Substitutions in a nanobody against ribosomal protein bS20

The target was bacterial small ribosomal subunit protein bS20.

Target sequence: MANHRSAEKRDRQSIKRRERNRSRVSRLRTQIKKLRAAVEAGEQDKAREMLPGTLGLIDRTAQKGAIHANAAARRKSRLTKLVQGAQG

Starting nanobody, numbered sequentially along the chain: QVQLQESGGGLVQPGGSLRLSCAASGFTVYSYDVSWVRQAPGEGREWVSDIRGRSGTAFYADSVKGRFTIARDNVKNTLYLLMDSLKSDDTAVYYCARAEDDEDALTFEDFKHWGQGTQVTVSS

In silico complex, binder last:
């Protein structure tokens, strides 16, 4: 009985952690979409201004464990190349 | 339906080389980003490399950069991972995987299509 109640508590805490991580990932997706939209609109100055903040959000999201460090590195590299390759 | 099947794993000595293959069906490897992901015993999954569908631009984790090369063959609809200078830390099951939407591929939960995996063992 005690082990059963402890397992239920751990399950609820795991669900809460998962939900927080999904919220963090959702916030990151929104920021990435805004950056890509600026590139697609030809707003190169806006995209260059947004890039550091977006890269920082990727790093913080990875530091909190919501995405893997390698996925963060991959995404940072791809976004940097996207912004640097945008036409002015 | 999307299917991925890895092959080419095996036992190799440190410093050795190996080429993994990932045969794809139900989509073309030119149309989607396809990733190599590995999982060592008792550890979480680690992203290794991917190749961007249209451009063919390759990306690598720092742990494998300079040693691994991702490639693809559109005629055979197959993704490859060429692994050189293998180390014991490279021992893992290697999977190829694809997200449903490449724009949203931030976590392993976003990768909806996985192969069965191929074992690579680097041991003296």
């Amino acid at each position: 009985m005690a082990n059963h109640r402890s397992a239920e508590k751990r399950d609820r805490q795991s669900i809460k952690r998962r939900e927080r991580n999904r919220s963090r990932v959702s916030r990151l997706r929104t920021q990435i979409k805004k950056l890509r939209a600026a590139v697609e609109a030809g707003e190169q100055d806006k995209a260059r201004e947004m890039l550091p903040g977006t890269l920082g959000l990727i790093d913080r999201t990875a530091q909190k464990g919501a995405i893997h460090a390698n996925a963060a590195a991959r995404r940072k590299s791809r976004l940097t190349k996207l912004v640097q390759g945008a036409q002015g | 339906q999307v299917q991925l099947q890895e092959s080419g794993g095996g036992l190799v000595q440190p410093g050795g080389s190996l080429r993994l293959s990932c045969a794809a069906s139900g989509f073309t490897v030119y149309s989607y980003d396809v990733s190599w992901v590995r999982q060592a015993p008792g550890e979480g999954r680690e992203w290794v490399s991917d190749i961007r569908g249209r451009s063919g631009t390759a990306f690598y984790a720092d742990s494998v950069k300079g040693r691994f090369t991702i490639a693809r063959d559109n005629v055979k609809n197959t993704l490859y991972l060429l692994m050189d200078s293998l180390k014991s830390d490279d021992t893992a099951v290697y999977y190829c995987a694809r997200a449903e939407d490449d724009e949203d591929a931030l976590t392993f939960e976003d990768f909806k299509h996985w192969g069965q995996g191929t074992q690579v063992t680097v041991s003296s």

All structures and binding changes described here were predicted by computation, not observed in experiments.

Round 1 was F to S at position 108, in the binder's CDR3, and the prediction was looser binding than for the starting design, which stayed the incumbent. Neither version could be placed reliably on the target, so no contact explained the cost of losing the aromatic ring.

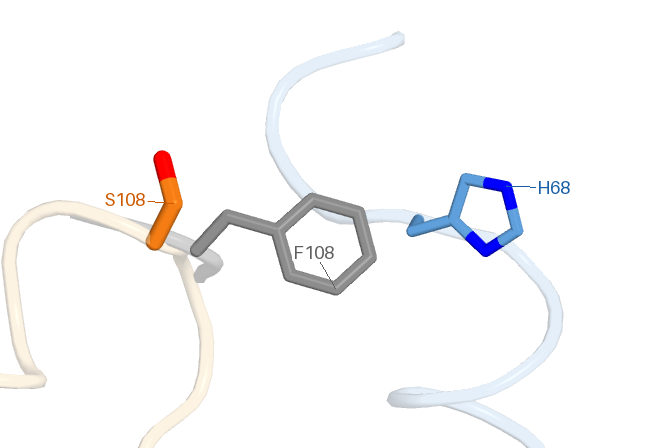
F to S at position 108 with target H68, showing the old side chain in gray, the new one in orange and the target residue in blue. Each close-up shows one of several predicted models, with close polar atoms joined by dashes; the text goes by what most predictions agree on, which may be fewer bonds.

After round 2's CDR3 pair, E to L at position 103 and A to L at position 105, predicted binding stayed about the same. L103 only grazed target R36 and R75, and L105 only grazed target R74 and R75. Leucine presumably had little to offer these charged neighbours, and neither substitution was kept.

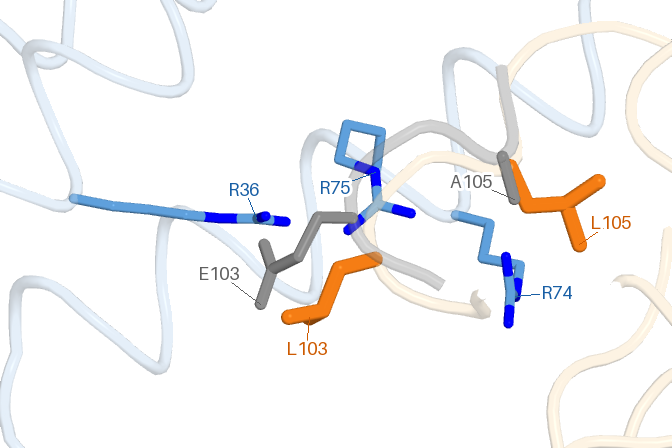
E to L at position 103 and A to L at position 105, with target R36, R74 and R75.

The round 3 variant, A to Q at position 58 in CDR2, seemed in the model to bind about as strongly as the incumbent. Its placement remained uncertain, and the longer, polar side chain was not carried forward.

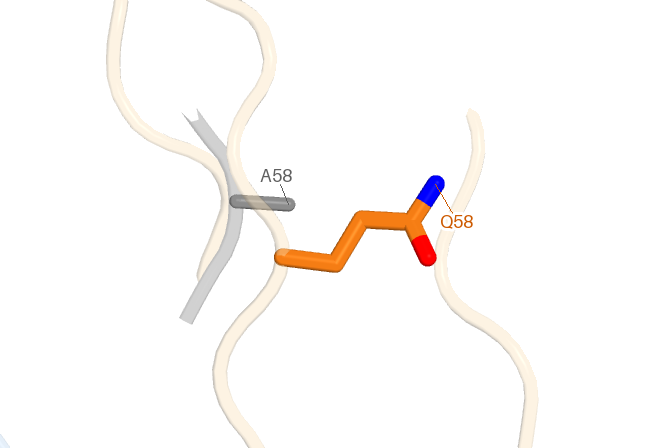
A to Q at position 58, with no target residue near enough to draw.

As for round 4, D to S at position 50 in CDR2, the binder was predicted to bind more loosely. Serine removed a negative charge, but there was no trustworthy complex to show what that charge had been doing. D50 stayed.

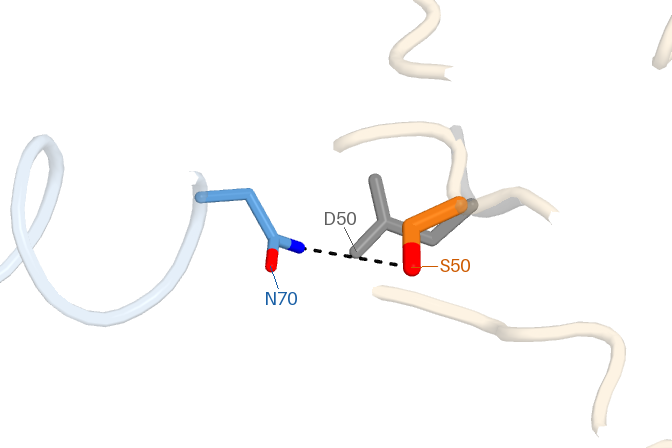
D to S at position 50 with target N70, the old binder overlaid on the new pose.

After D to T at position 50 in round 5, the binder was again expected to bind more loosely than the incumbent. The binding geometry was still unresolved, and threonine, another small uncharged alcohol, was dropped too.

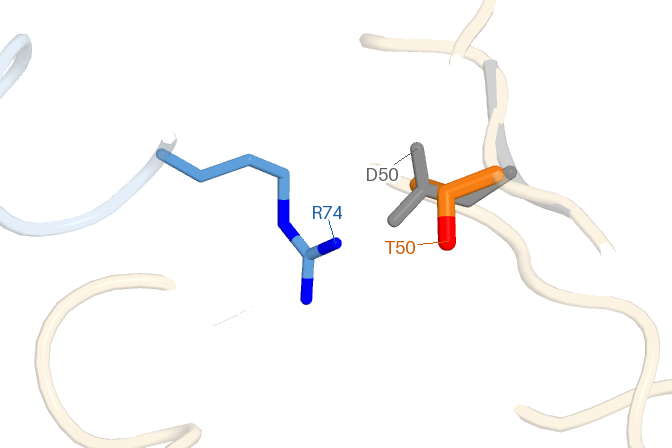
D to T at position 50 with target R74, the old binder overlaid on the new pose.

Round 6's variant, D to S at position 110 in CDR3, appeared in the prediction to bind less strongly and was discarded. Losing an acid might have hurt against a target so rich in arginine and lysine, though no dependable contacts supported that reading.

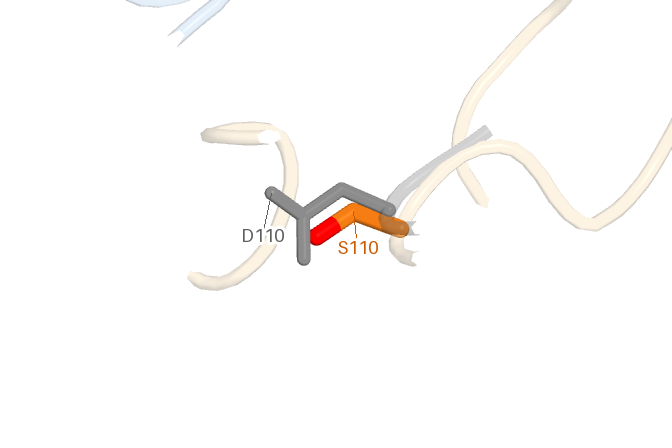
D to S at position 110, the old binder overlaid on the new pose, with no target residue near enough to draw.

For round 7, F to H at position 59 in CDR2 plus F to Y at position 108 in CDR3, computed binding was much like the incumbent's. Both substitutions kept a ring while adding polarity. The binder still had no well-defined position, and neither was retained.

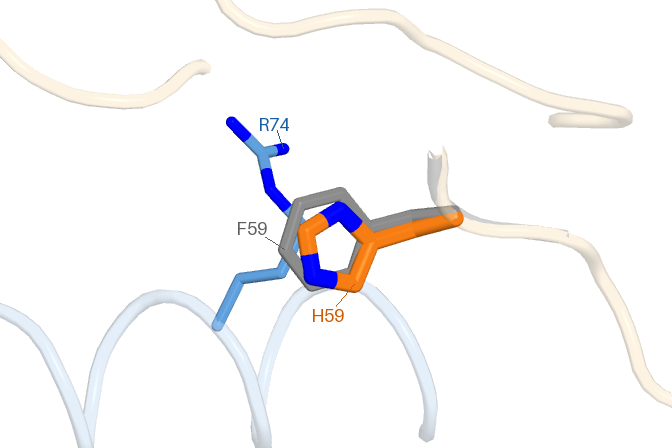
F to H at position 59 with target R74, the old binder overlaid on the new pose.

After D to W at position 50 in round 8, predicted binding was looser, again without a reliable structure. A bulky aromatic had now fallen short alongside serine and threonine, suggesting that the missing carboxylate mattered more than the replacement's size. D50 was kept.

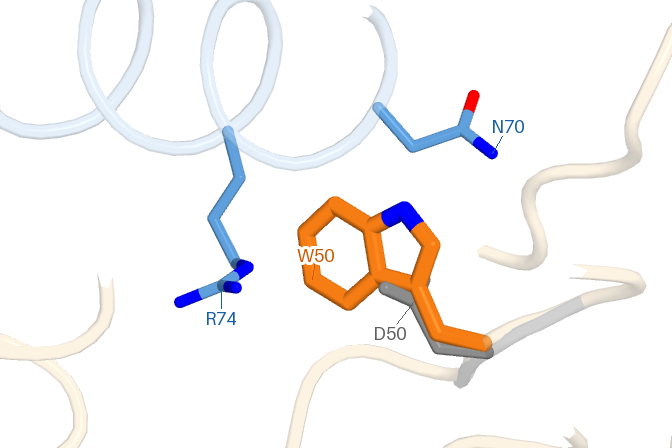
D to W at position 50 with target N70 and R74, the old binder overlaid on the new pose.

In round 9, the variant with F to Q at position 59 seemed, by prediction, to bind about as strongly as the incumbent. Neither complex was certain enough to explain why the ring was dispensable here. The starting design remained the incumbent.

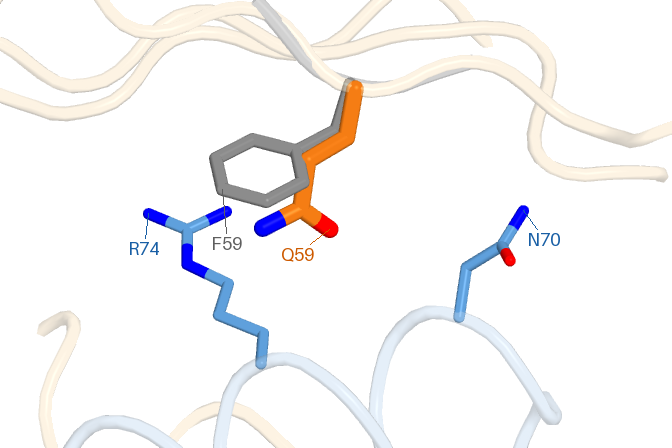
F to Q at position 59 with target N70 and R74, the old binder overlaid on the new pose.

Regarding round 10, D to L at position 104 in CDR3, the binder was predicted to bind far more tightly. Where the aspartate version had lacked a settled position, L104 lay against target R29, I32 and K33. The likely reason was that I32 and the hydrocarbon stems of R29 and K33 formed a greasy patch on one helix face. Even charged residues can offer nonpolar surface. This variant became the incumbent.

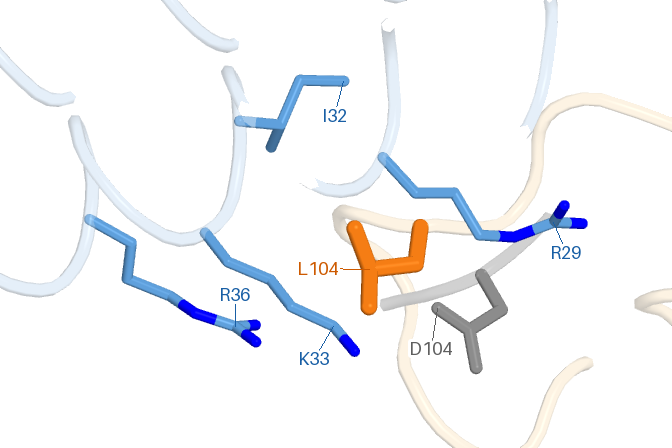
D to L at position 104, with target R29, I32, K33 and R36.

After E to W at position 103 in round 11, the binder was expected to bind more loosely than the new incumbent. E103 had formed a salt bridge with target R75. Tryptophan instead rested against target R36, R78, L79 and L82, while binder L106 lost its packing against target R29. The added surface apparently did not repay those losses, so E103 stayed.

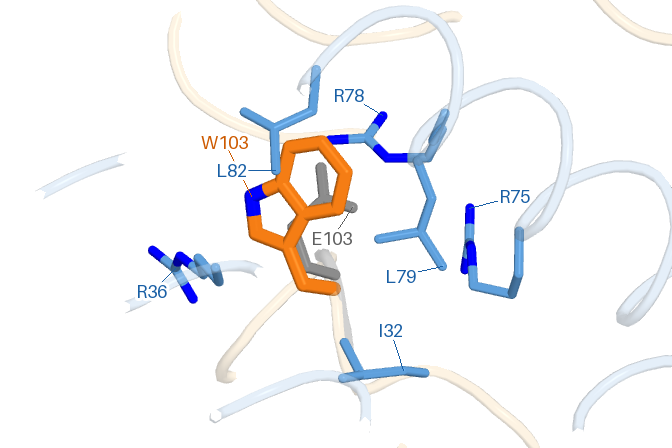
E to W at position 103, with target I32, R36, R75, R78, L79 and L82.

Round 12's variant, E to Q at position 103, seemed in the model to bind less strongly and was set aside. The salt bridge to target R75 gave way to glancing contact with target I32, R36, R75 and L79. Because glutamine has nearly glutamate's shape, this pointed to the charge as the useful feature, at least with L104 present. Round 2 had removed that charge without evident cost, but in a poorly placed binder and alongside another substitution.

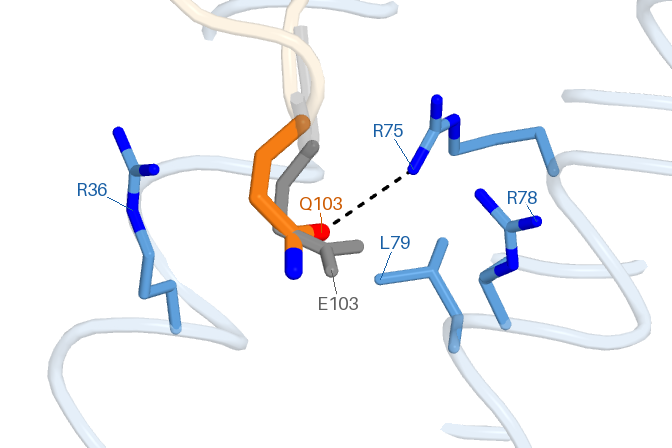
E to Q at position 103, with target R36, R75, R78 and L79.

As for round 13, L to E at position 106 in CDR3, predicted binding was far looser. L106 had nestled among target V25, L28, R29, I32 and R75, whereas the glutamate variant could no longer be placed with confidence. Pushing a charge into this largely nonpolar site was probably too costly, despite the nearby arginines. L106 stayed.

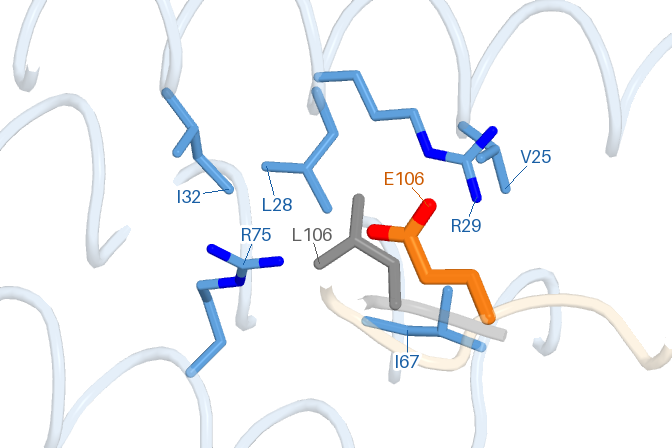
L to E at position 106, with target V25, L28, R29, I32, I67 and R75.

After round 14's substitutions, S to D at position 55 in CDR2 and E to D at position 103 in CDR3, the binder was predicted to bind far more tightly. S55 had made no consistent contact, but D55 formed a salt bridge with target K81. The shorter acid at 103 switched from target R75 to R36, both leaning on it and pairing with its charge.

Binder T57 also gained a backbone hydrogen bond to target R78 and a hydrogen bond to target K81, although binder L106 lost its packing against target R29. Better charge pairing in both loops was a plausible explanation, but neither substitution was tested alone. Both entered the incumbent.

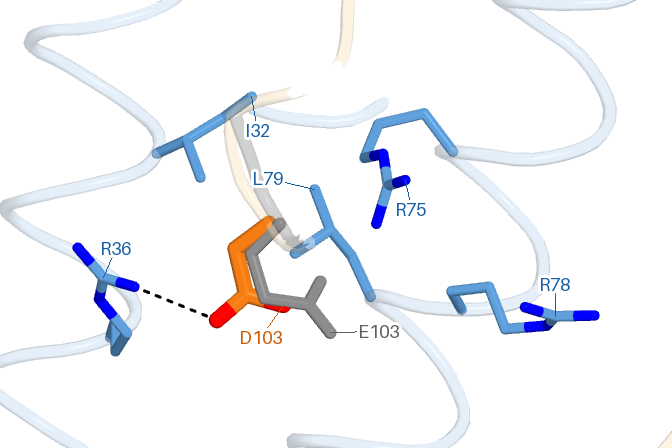
E to D at position 103, with target I32, R36, R75, R78 and L79.

The round 15 variant, A to E at position 105 in CDR3, appeared in the prediction to bind more strongly than the incumbent. Alanine had merely brushed target R74 and R75. Glutamate formed salt bridges with both and a backbone hydrogen bond to R75, and binder F59 gained contact with target S77. An acid seemed to supply the charge complement that alanine, and the leucine of round 2, lacked. E105 was carried forward.

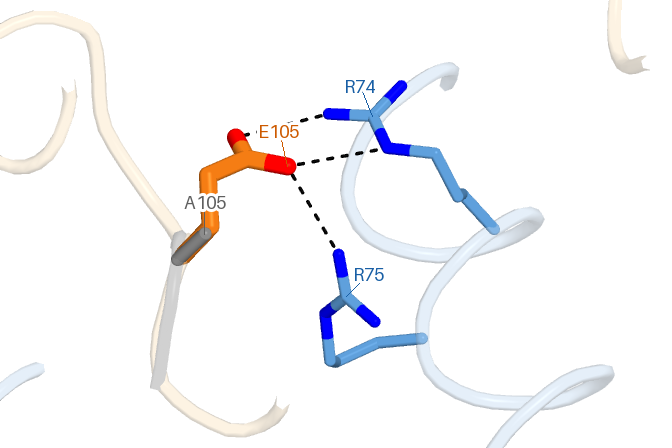
A to E at position 105, with target R74 and R75.

For round 16, R to W at position 52 in CDR2 with L to Q at position 106 in CDR3, computed binding was far looser. R52 had lain against target R78 and K81, despite sitting close to R78's like charge, and L106 had contacted target V25, L28, R29, I32 and R75. The variant had no reliable placement and was dropped. A polar residue at 106 was a reasonable suspect given round 13, but the tryptophan's share could not be separated.

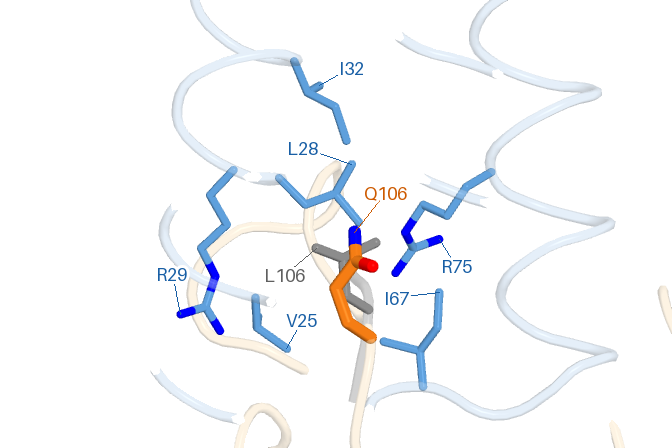
L to Q at position 106, with target V25, L28, R29, I32, I67 and R75.

After F to R at position 59 and L to F at position 106 in round 17, the binder was expected to bind far more loosely. F59 had covered target A73, R74 and S77, while R59 kept only R74 and brought a positive charge beside it. F106 retained leucine's contacts and also reached target I67. Around target R78, binder D102 gained packing and D103 a salt bridge, but binder D50 lost its salt bridge. Repulsion at 59, crowding at 106, or both may have outweighed the gains. Neither substitution was kept.

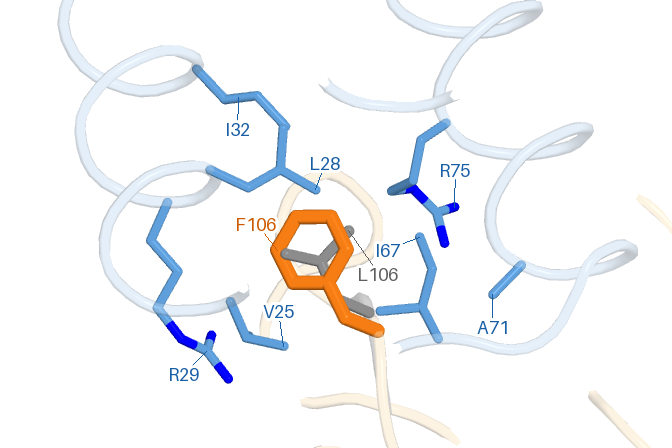
L to F at position 106, with target V25, L28, R29, I32, I67, A71 and R75.

The best design overall came from round 15, carrying S to D at position 55, E to D at position 103, D to L at position 104 and A to E at position 105. It had a confidently modelled interface and was predicted to bind far more tightly than the start.

Final sequence: QVQLQESGGGLVQPGGSLRLSCAASGFTVYSYDVSWVRQAPGEGREWVSDIRGRDGTAFYADSVKGRFTIARDNVKNTLYLLMDSLKSDDTAVYYCARAEDDDLELTFEDFKHWGQGTQVTVSS

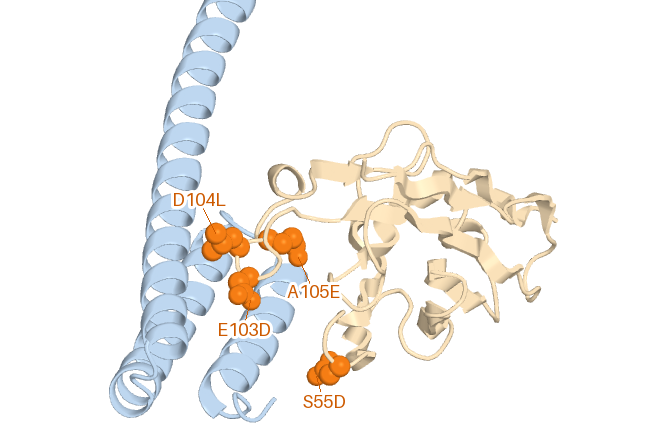
The whole final complex, with the target in pale blue, the binder in pale orange and side chains that differ from the start as orange spheres.

The predictions favored an acidic binder with a small hydrophobic anchor against this basic, mostly helical site. The anchor was L104 and L106, on the helix face bearing target V25, L28, R29, I32 and K33. Around it in CDR3, binder D101 and D103 paired with target R36, E105 with target R74 and R75, and D110 with target R29. From the other loops, binder D33 paired with target R78, D50 with target R74 and R78, and D55 with target K81. Those pairings may explain the early losses at 50 and 110. Binder W47 in the framework and F59 added aromatic packing around target R74.

The predictions disfavored removing the acids at 50 and 110, or at 103 once the anchor was in place, and equally argued against acids at 104 or 106, where leucine did far better. They also favored keeping a ring at 108 over serine, for reasons the contacts did not show. Glutamine or phenylalanine at 106, tryptophan at 52 and arginine at 59 looked worth avoiding, though each was tested only as part of a pair.